A nanobody against a muconolactone isomerase domain-containing protein from Bacteroidota

Target sequence: MKRIIVDIVSNLDAIPNLQDLLPLEFAASLALKEKGVLENLFTKEDRMGAVLIFQDLELEQAKDAVSKLPLFDYFEKVEYFEVSKHF

Starting nanobody: QVQLQESGGGLVQAGGSLRLSCAASGNIDSIFIMGWYRQAPGKERELVASIILDLGSNYADSVKGRFTISRDNAKNTVYLQMNSLKPEDTAVYYCAAKRLSPEVNTLKGEDDVDYWGQGTQVTVSS

Structure prediction before any mutation:
Amino acid sequence: MKRIIVDIVSNLDAIPNLQDLLPLEFAASLALKEKGVLENLFTKEDRMGAVLIFQDLELEQAKDAVSKLPLFDYFEKVEYFEVSKHF
Amino acid sequence: QVQLQESGGGLVQAGGSLRLSCAASGNIDSIFIMGWYRQAPGKERELVASIILDLGSNYADSVKGRFTISRDNAKNTVYLQMNSLKPEDTAVYYCAAKRLSPEVNTLKGEDDVDYWGQGTQVTVSS
Repeated sequence: MKRIIVDIVSNLDAIPNLQDLLPLEFAASLALKEKGVLENLFTKEDRMGAVLIFQDLELEQAKDAVSKLPLFDYFEKVEYFEVSKHF
Repeated sequence: QVQLQESGGGLVQAGGSLRLSCAASGNIDSIFIMGWYRQAPGKERELVASIILDLGSNYADSVKGRFTISRDNAKNTVYLQMNSLKPEDTAVYYCAAKRLSPEVNTLKGEDDVDYWGQGTQVTVSS
């Protein structure tokens, strides 16, 4: 099954008002999960970003969804990998 | 169902320190915010500190610089390190947890809390 892995690089410690923005970011992510297009959200242990796994959408739709995330302006780098899930 | 178990309370002299722990068990996968409330005799329960996952923390003005909240995801445990304790910190301290939802994802009042611990007494003598 097709997936899109998104590798987000950001320095969480450099984000002003992180405590105010995190609820908005996770609410937006939960909305994507409830639509059935976001399978997983991971935060990196080194606090340098996140990994998203999308399903049931095309690459341009994934880019659009990521561009609308509340923290998008603080993403230093975003990489997209189209992959096949086997299990 | 989530169970929260506090520990670490007790009697301490003013200026001293205590570390409270709260272990979460049960269906904890969607627990988004954990925190500590306290209630002194005759007063309303008030938020002391909260932490979103292990990422962002918030504090009541009365404890800023003295208390530190942290969360160990591997142990599903939240901690409150309480330094420079004052008699005014005397209260029952309650662990609180909130699940991620699409609408309200903050801890502000008691009504925001999904799960409570049973409380642990902290007494600061002068």

The starting site was a largely nonpolar helical surface of the target and a neighbouring loop. Binder F32 (CDR1) lay against target P23 and F26. In CDR2, I52 met L22 and P23, L53 met F26, L55 met L22 and N58 met Q19, while D54 and L55 formed backbone hydrogen bonds to target R47. In CDR3, L100 covered F26 and L30, and P102 rested on L30.

Numbering is sequential along each chain, with no antibody scheme applied. All structures and binding outcomes here were computed, and none was measured.

Variant 1. F32→L, L55→I and L100→S together made predicted affinity fall far below that of the starting design. No reliable pose emerged, so the new contacts were unknown. The original side chains had covered target L22, P23, F26 and L30, and losing an aromatic ring and a leucine there may have cost too much nonpolar contact.

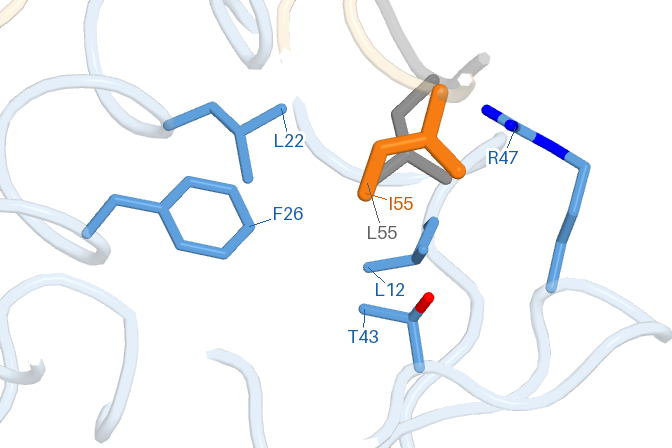
L55→I near target L12, L22, F26, T43 and R47, with the old side chain gray, the new one orange and target residues blue. Dashes in these pictures mark polar contacts in a single prediction; a bond that most other predictions lack is treated as absent in the text.

Variant 2. With D54→N, G56→V and S101→T, the modelled interaction got much stronger, and this became the running best. Binder G56 had only grazed target L22, whereas valine packed against Q19. N54 lost the backbone hydrogen bond to R47, and T101 brushed A27 as well as L30. The added packing was a plausible cause, but no change was tested alone.

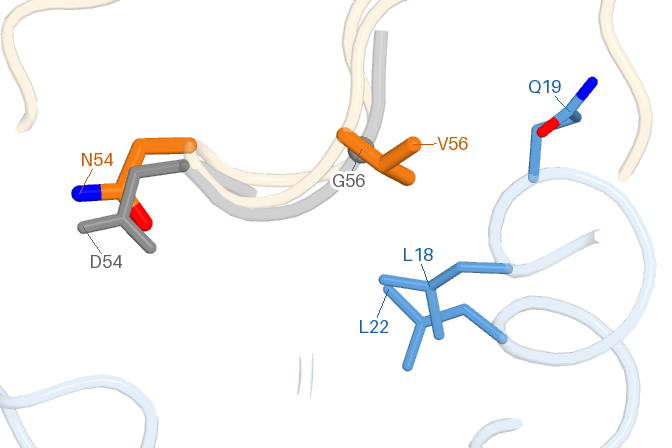
G56→V and D54→N beside target L18, Q19 and L22.

Variant 3. T101→V was predicted to be harmful and was dropped. Threonine and valine, similar in shape, both only skimmed target A27 and L30. The contacts did not explain the loss, though the hydroxyl may have suited a partly exposed position.

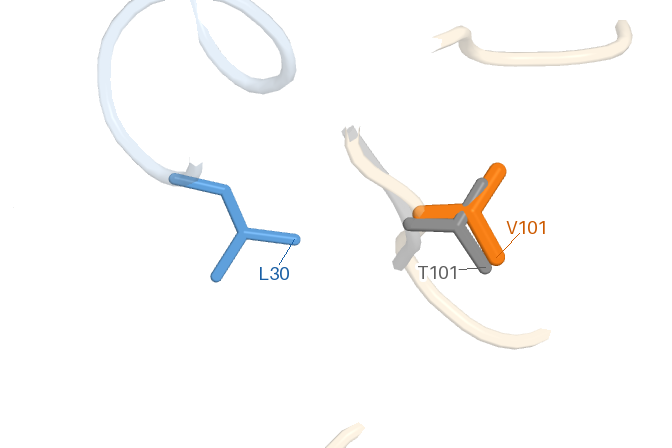
T101→V beside target L30.

Variant 4. N105→A, in CDR3, raised predicted affinity and was carried forward. Asparagine had lightly touched target P23 and A27, and alanine grazed only P23. With no contact gained, the benefit may have come from removing a polar amide from the edge of a nonpolar patch.

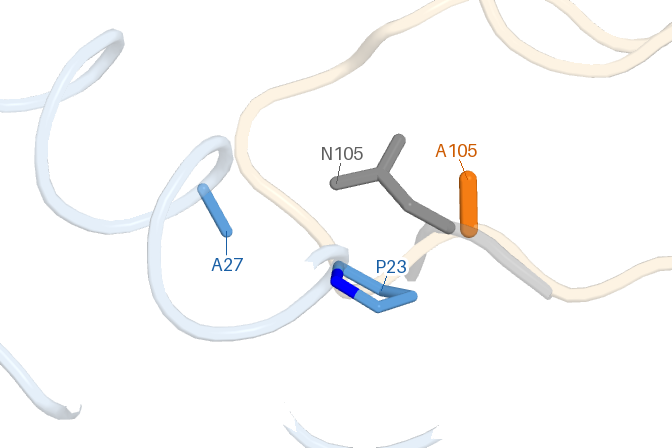
N105→A beside target P23 and A27.

Variant 5. G109→N left predicted affinity about level and was not kept. Neither residue held a steady contact with the target. Binder K108 gained a salt bridge to target D20 without evident benefit, perhaps because water competes well with exposed charge pairs.

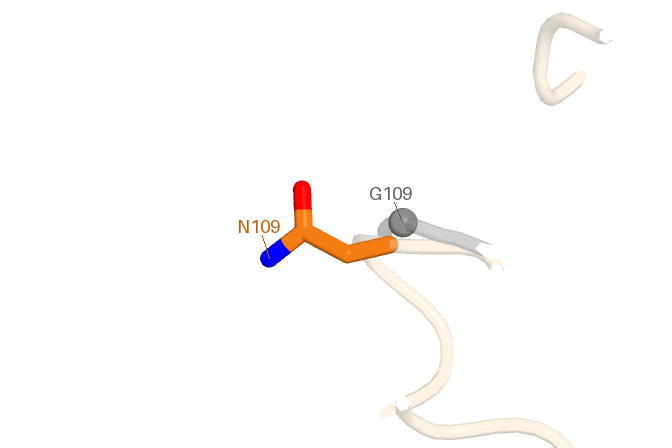
G109→N, with no target residue close enough to be drawn.

Variant 6. L55→Y was expected to give a much weaker binder, and leucine stayed. Tyrosine retained the packing on target L22 and the backbone bond to R47, added packing on L12, T43 and R47, and hydrogen-bonded to T43. The extra contacts did not account for the result, but a large ring with a polar tip may have fitted this recess poorly.

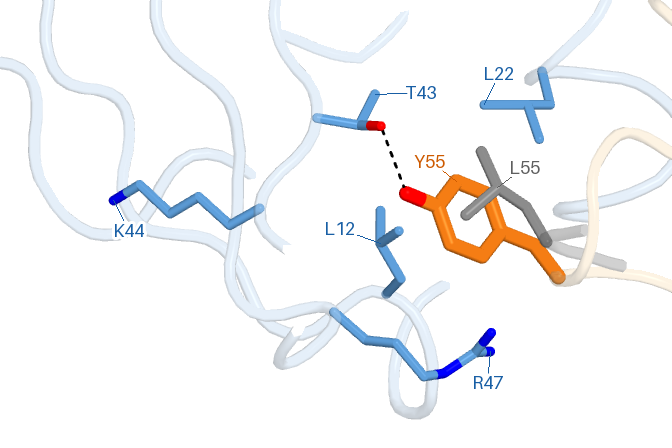
L55→Y among target L12, L22, T43, K44 and R47.

Variant 7. Predicted affinity fell steeply with F32→D, which was discarded. Phenylalanine had packed on target P23 and F26, whereas aspartate made no lasting contact. Binder I52 also lost Q19 and L22, and L100 lost L30, despite new packing by V56, P102 and A105. A short, charged side chain probably left a gap that unsettled the surrounding interface.

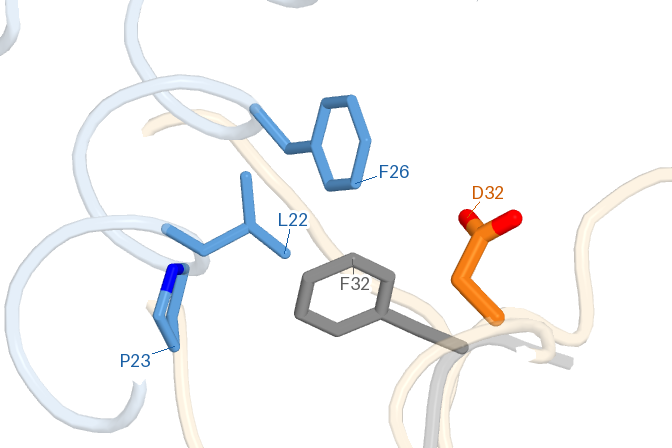
F32→D near target L22, P23 and F26.

Variant 8. L55→I alone was predicted to be harmless, and the running best stood. Isoleucine preserved the L22 packing and the R47 backbone bond while also reaching target T43. This tolerance pointed to the changes at 32 and 100 as the likelier trouble in variant 1, although the background had since changed.

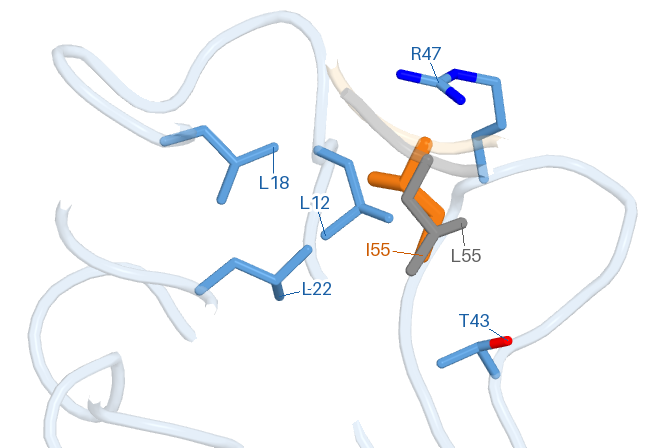
L55→I among target L12, L18, L22, T43 and R47.

Variant 9. P102→T strengthened the modelled interaction and joined the running best. Proline had packed only on target L30, while threonine extended to A31 and E34. A small side chain with both a methyl and a hydroxyl plausibly suited this boundary between nonpolar and charged surface, and removing proline may also have let the loop adjust.

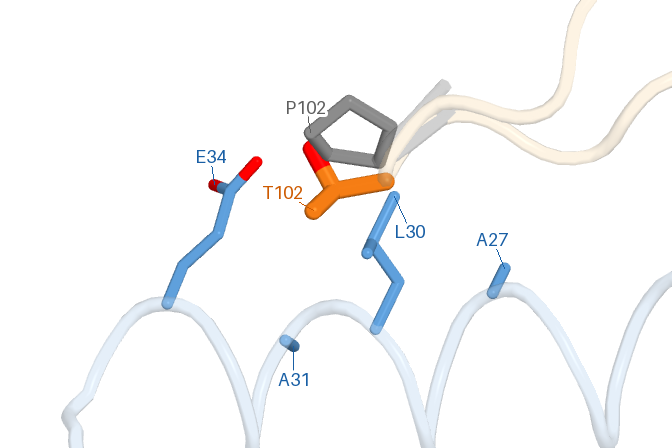
P102→T beside target A27, L30, A31 and E34.

Variant 10. N58→H made little difference to predicted affinity, so asparagine remained. Both residues packed against target Q19, and histidine added a hydrogen bond to it. That bond may simply have replaced one that the glutamine could make with water.

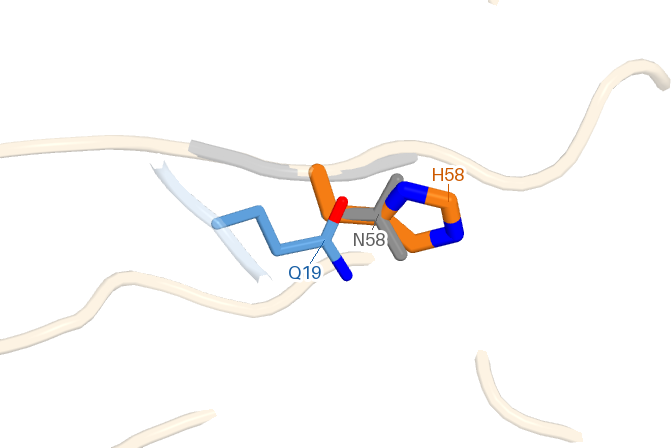
N58→H beside target Q19.

Variant 11. The combination of L55→G, S57→D and L100→I was predicted to be very harmful and was set aside. The complex had no dependable pose. Glycine removed the side chain that had covered target L22, aspartate put a charge where serine had grazed Q19, and isoleucine reshaped the residue lying on F26 and L30. Any of these could have contributed.

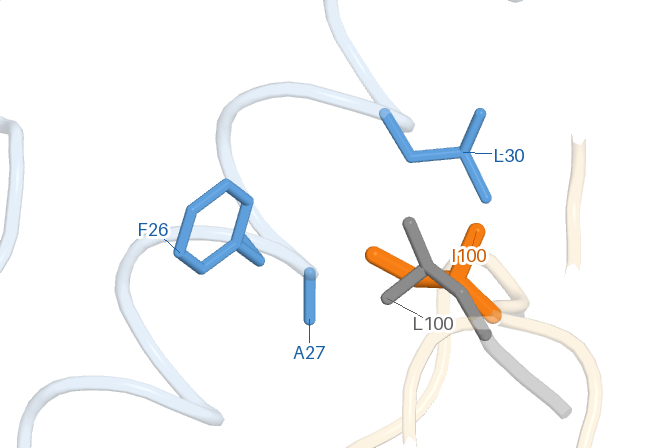
L100→I near target F26, A27 and L30.

Variant 12. With L55→F, predicted affinity fell, and the change was not adopted. Phenylalanine kept leucine's contacts with target L22 and R47 and added L12 and T43. The loss was smaller than with tyrosine, suggesting that ring bulk was unwelcome here and that a hydroxyl added to the cost.

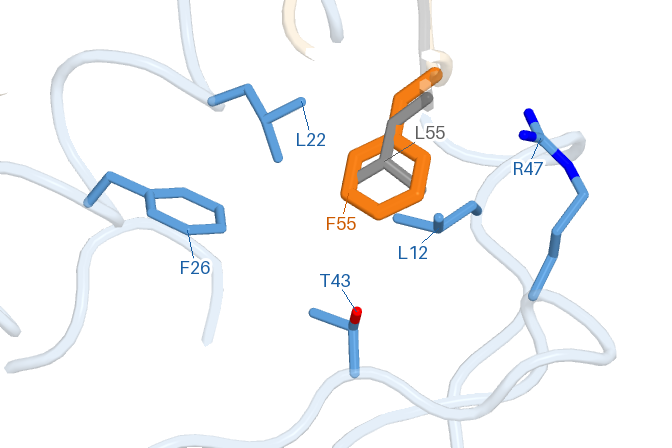
L55→F among target L12, L22, F26, T43 and R47.

Variant 13. L55→I, now in the design carrying T102, again left the modelled interaction about as strong, and leucine was retained. As before, isoleucine added target T43 to the L22 packing and R47 backbone bond. The position seemed to accept either branched aliphatic shape.

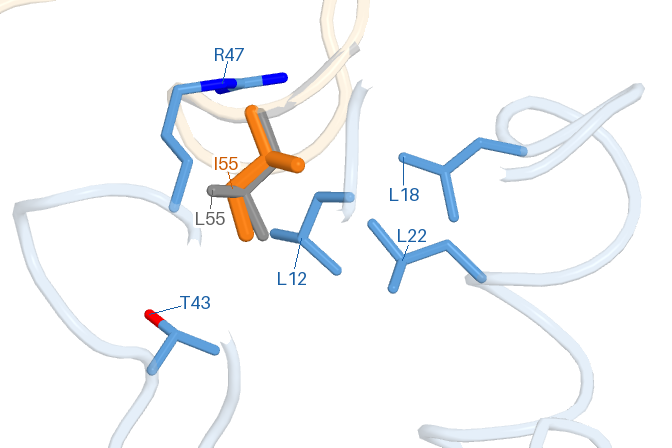
L55→I with target L12, L18, L22, T43 and R47.

Variant 14. V104→K was predicted to be neutral and was not carried forward. Valine had packed on target P23 and L24. Lysine kept L24 but gave up P23 for packing and a salt bridge with D20, apparently an even trade.

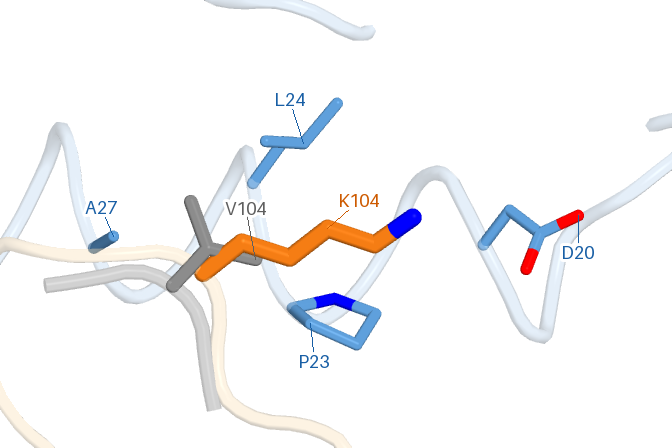
V104→K beside target D20, P23, L24 and A27.

Variant 15. I52→L, L55→I and V56→F together were expected to make a far weaker binder, and none was kept. Binder L52 held target L22 and P23 but lost Q19, I55 added F26 and T43, and F56 met L18 and Q19 as valine had. Since L55→I alone had been tolerated, suspicion fell on the new shape at 52, the bulk at 56, or the combination.

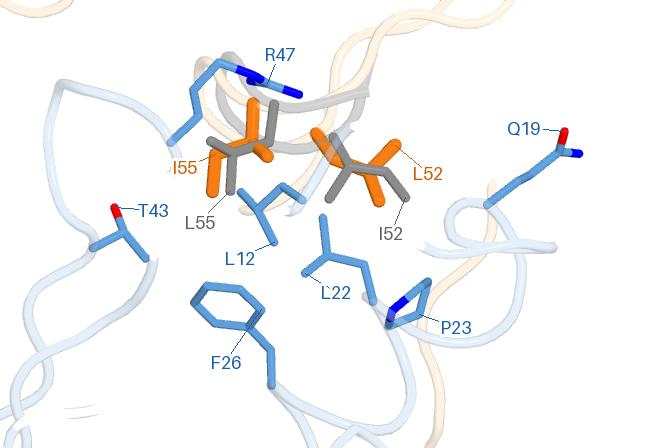
L55→I and I52→L among target L12, Q19, L22, P23, F26, T43 and R47.

Variant 16. The modelled interaction got weaker with T102→Y, so threonine stayed. Tyrosine still packed on target L30 and E34 but lost A31. Its ring was probably too large to settle as closely against the helix.

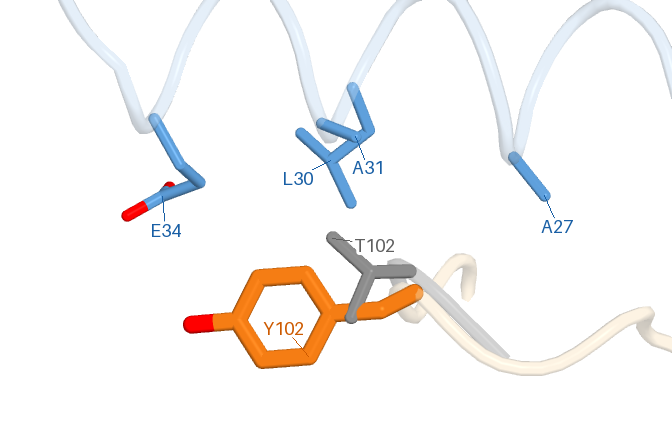
T102→Y beside target A27, L30, A31 and E34.

Variant 17. N54→Y, T102→S and V104→I lowered predicted affinity sharply and were dropped. Y54 exchanged a faint contact with target R47 for a hydrogen bond to T43. S102 hydrogen-bonded to E34 but lost threonine's packing on L30, A31 and E34, while I104 matched valine's contacts. Lost packing at 102 or bulk at 54 could have been responsible, but the effects could not be separated.

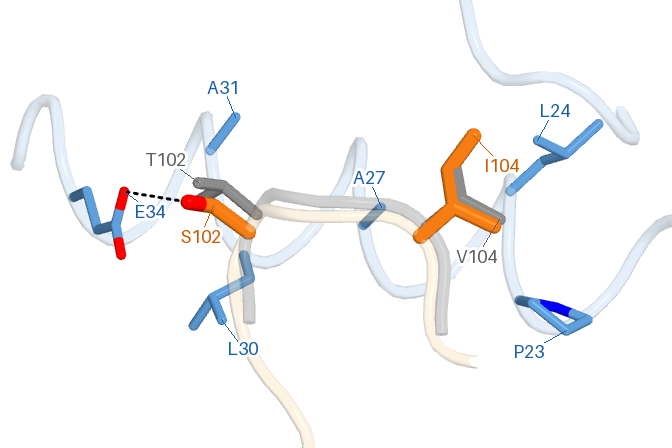
T102→S and V104→I along target P23, L24, A27, L30, A31 and E34.

Variant 18. F32→Y was predicted to be strongly harmful and was not kept. Tyrosine stayed on target F26 but lost P23, and binder I52 lost Q19, while L55 gained F26. As with aspartate, a polar group seemed ill suited to this spot, where even an added hydroxyl shifted the packing.

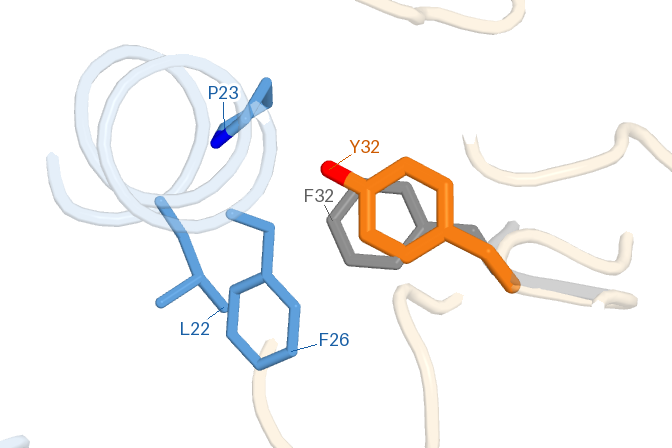
F32→Y near target L22, P23 and F26.

The best design overall was variant 9, which carried D54→N, G56→V, S101→T, P102→T and N105→A. It had a confidently modelled interface and was expected to be a much stronger binder than the starting nanobody.

Final sequence: QVQLQESGGGLVQAGGSLRLSCAASGNIDSIFIMGWYRQAPGKERELVASIILNLVSNYADSVKGRFTISRDNAKNTVYLQMNSLKPEDTAVYYCAAKRLTTEVATLKGEDDVDYWGQGTQVTVSS

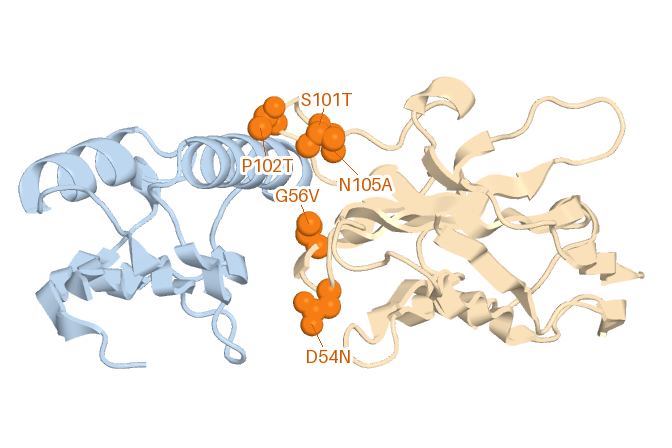
The whole final complex, with the target pale blue, the binder pale orange and the side chains that differ from the start as orange spheres.

For this target, the predictions favored close nonpolar packing along L22, P23, F26 and L30. Binder position 32 did best as phenylalanine, against P23 and F26. Position 55 called for leucine or isoleucine on L22, with a backbone hydrogen bond to R47. I52, L53, V56 and L100 completed the packing from L18 to L30, although their individual requirements were never isolated.

Around that core, the predictions favored compact side chains: threonine at 102 against L30, A31 and E34, threonine over valine at 101, and alanine over asparagine at 105. Positions 58 and 104 were more permissive, accepting histidine and lysine respectively. They argued against charge or a hydroxyl at 32, aromatic rings at 55 and tyrosine at 102. Added hydrogen bonds and salt bridges to Q19, D20, E34 or T43 never came with a predicted gain, so the modelled preference was for preserving a snug fit on the helix.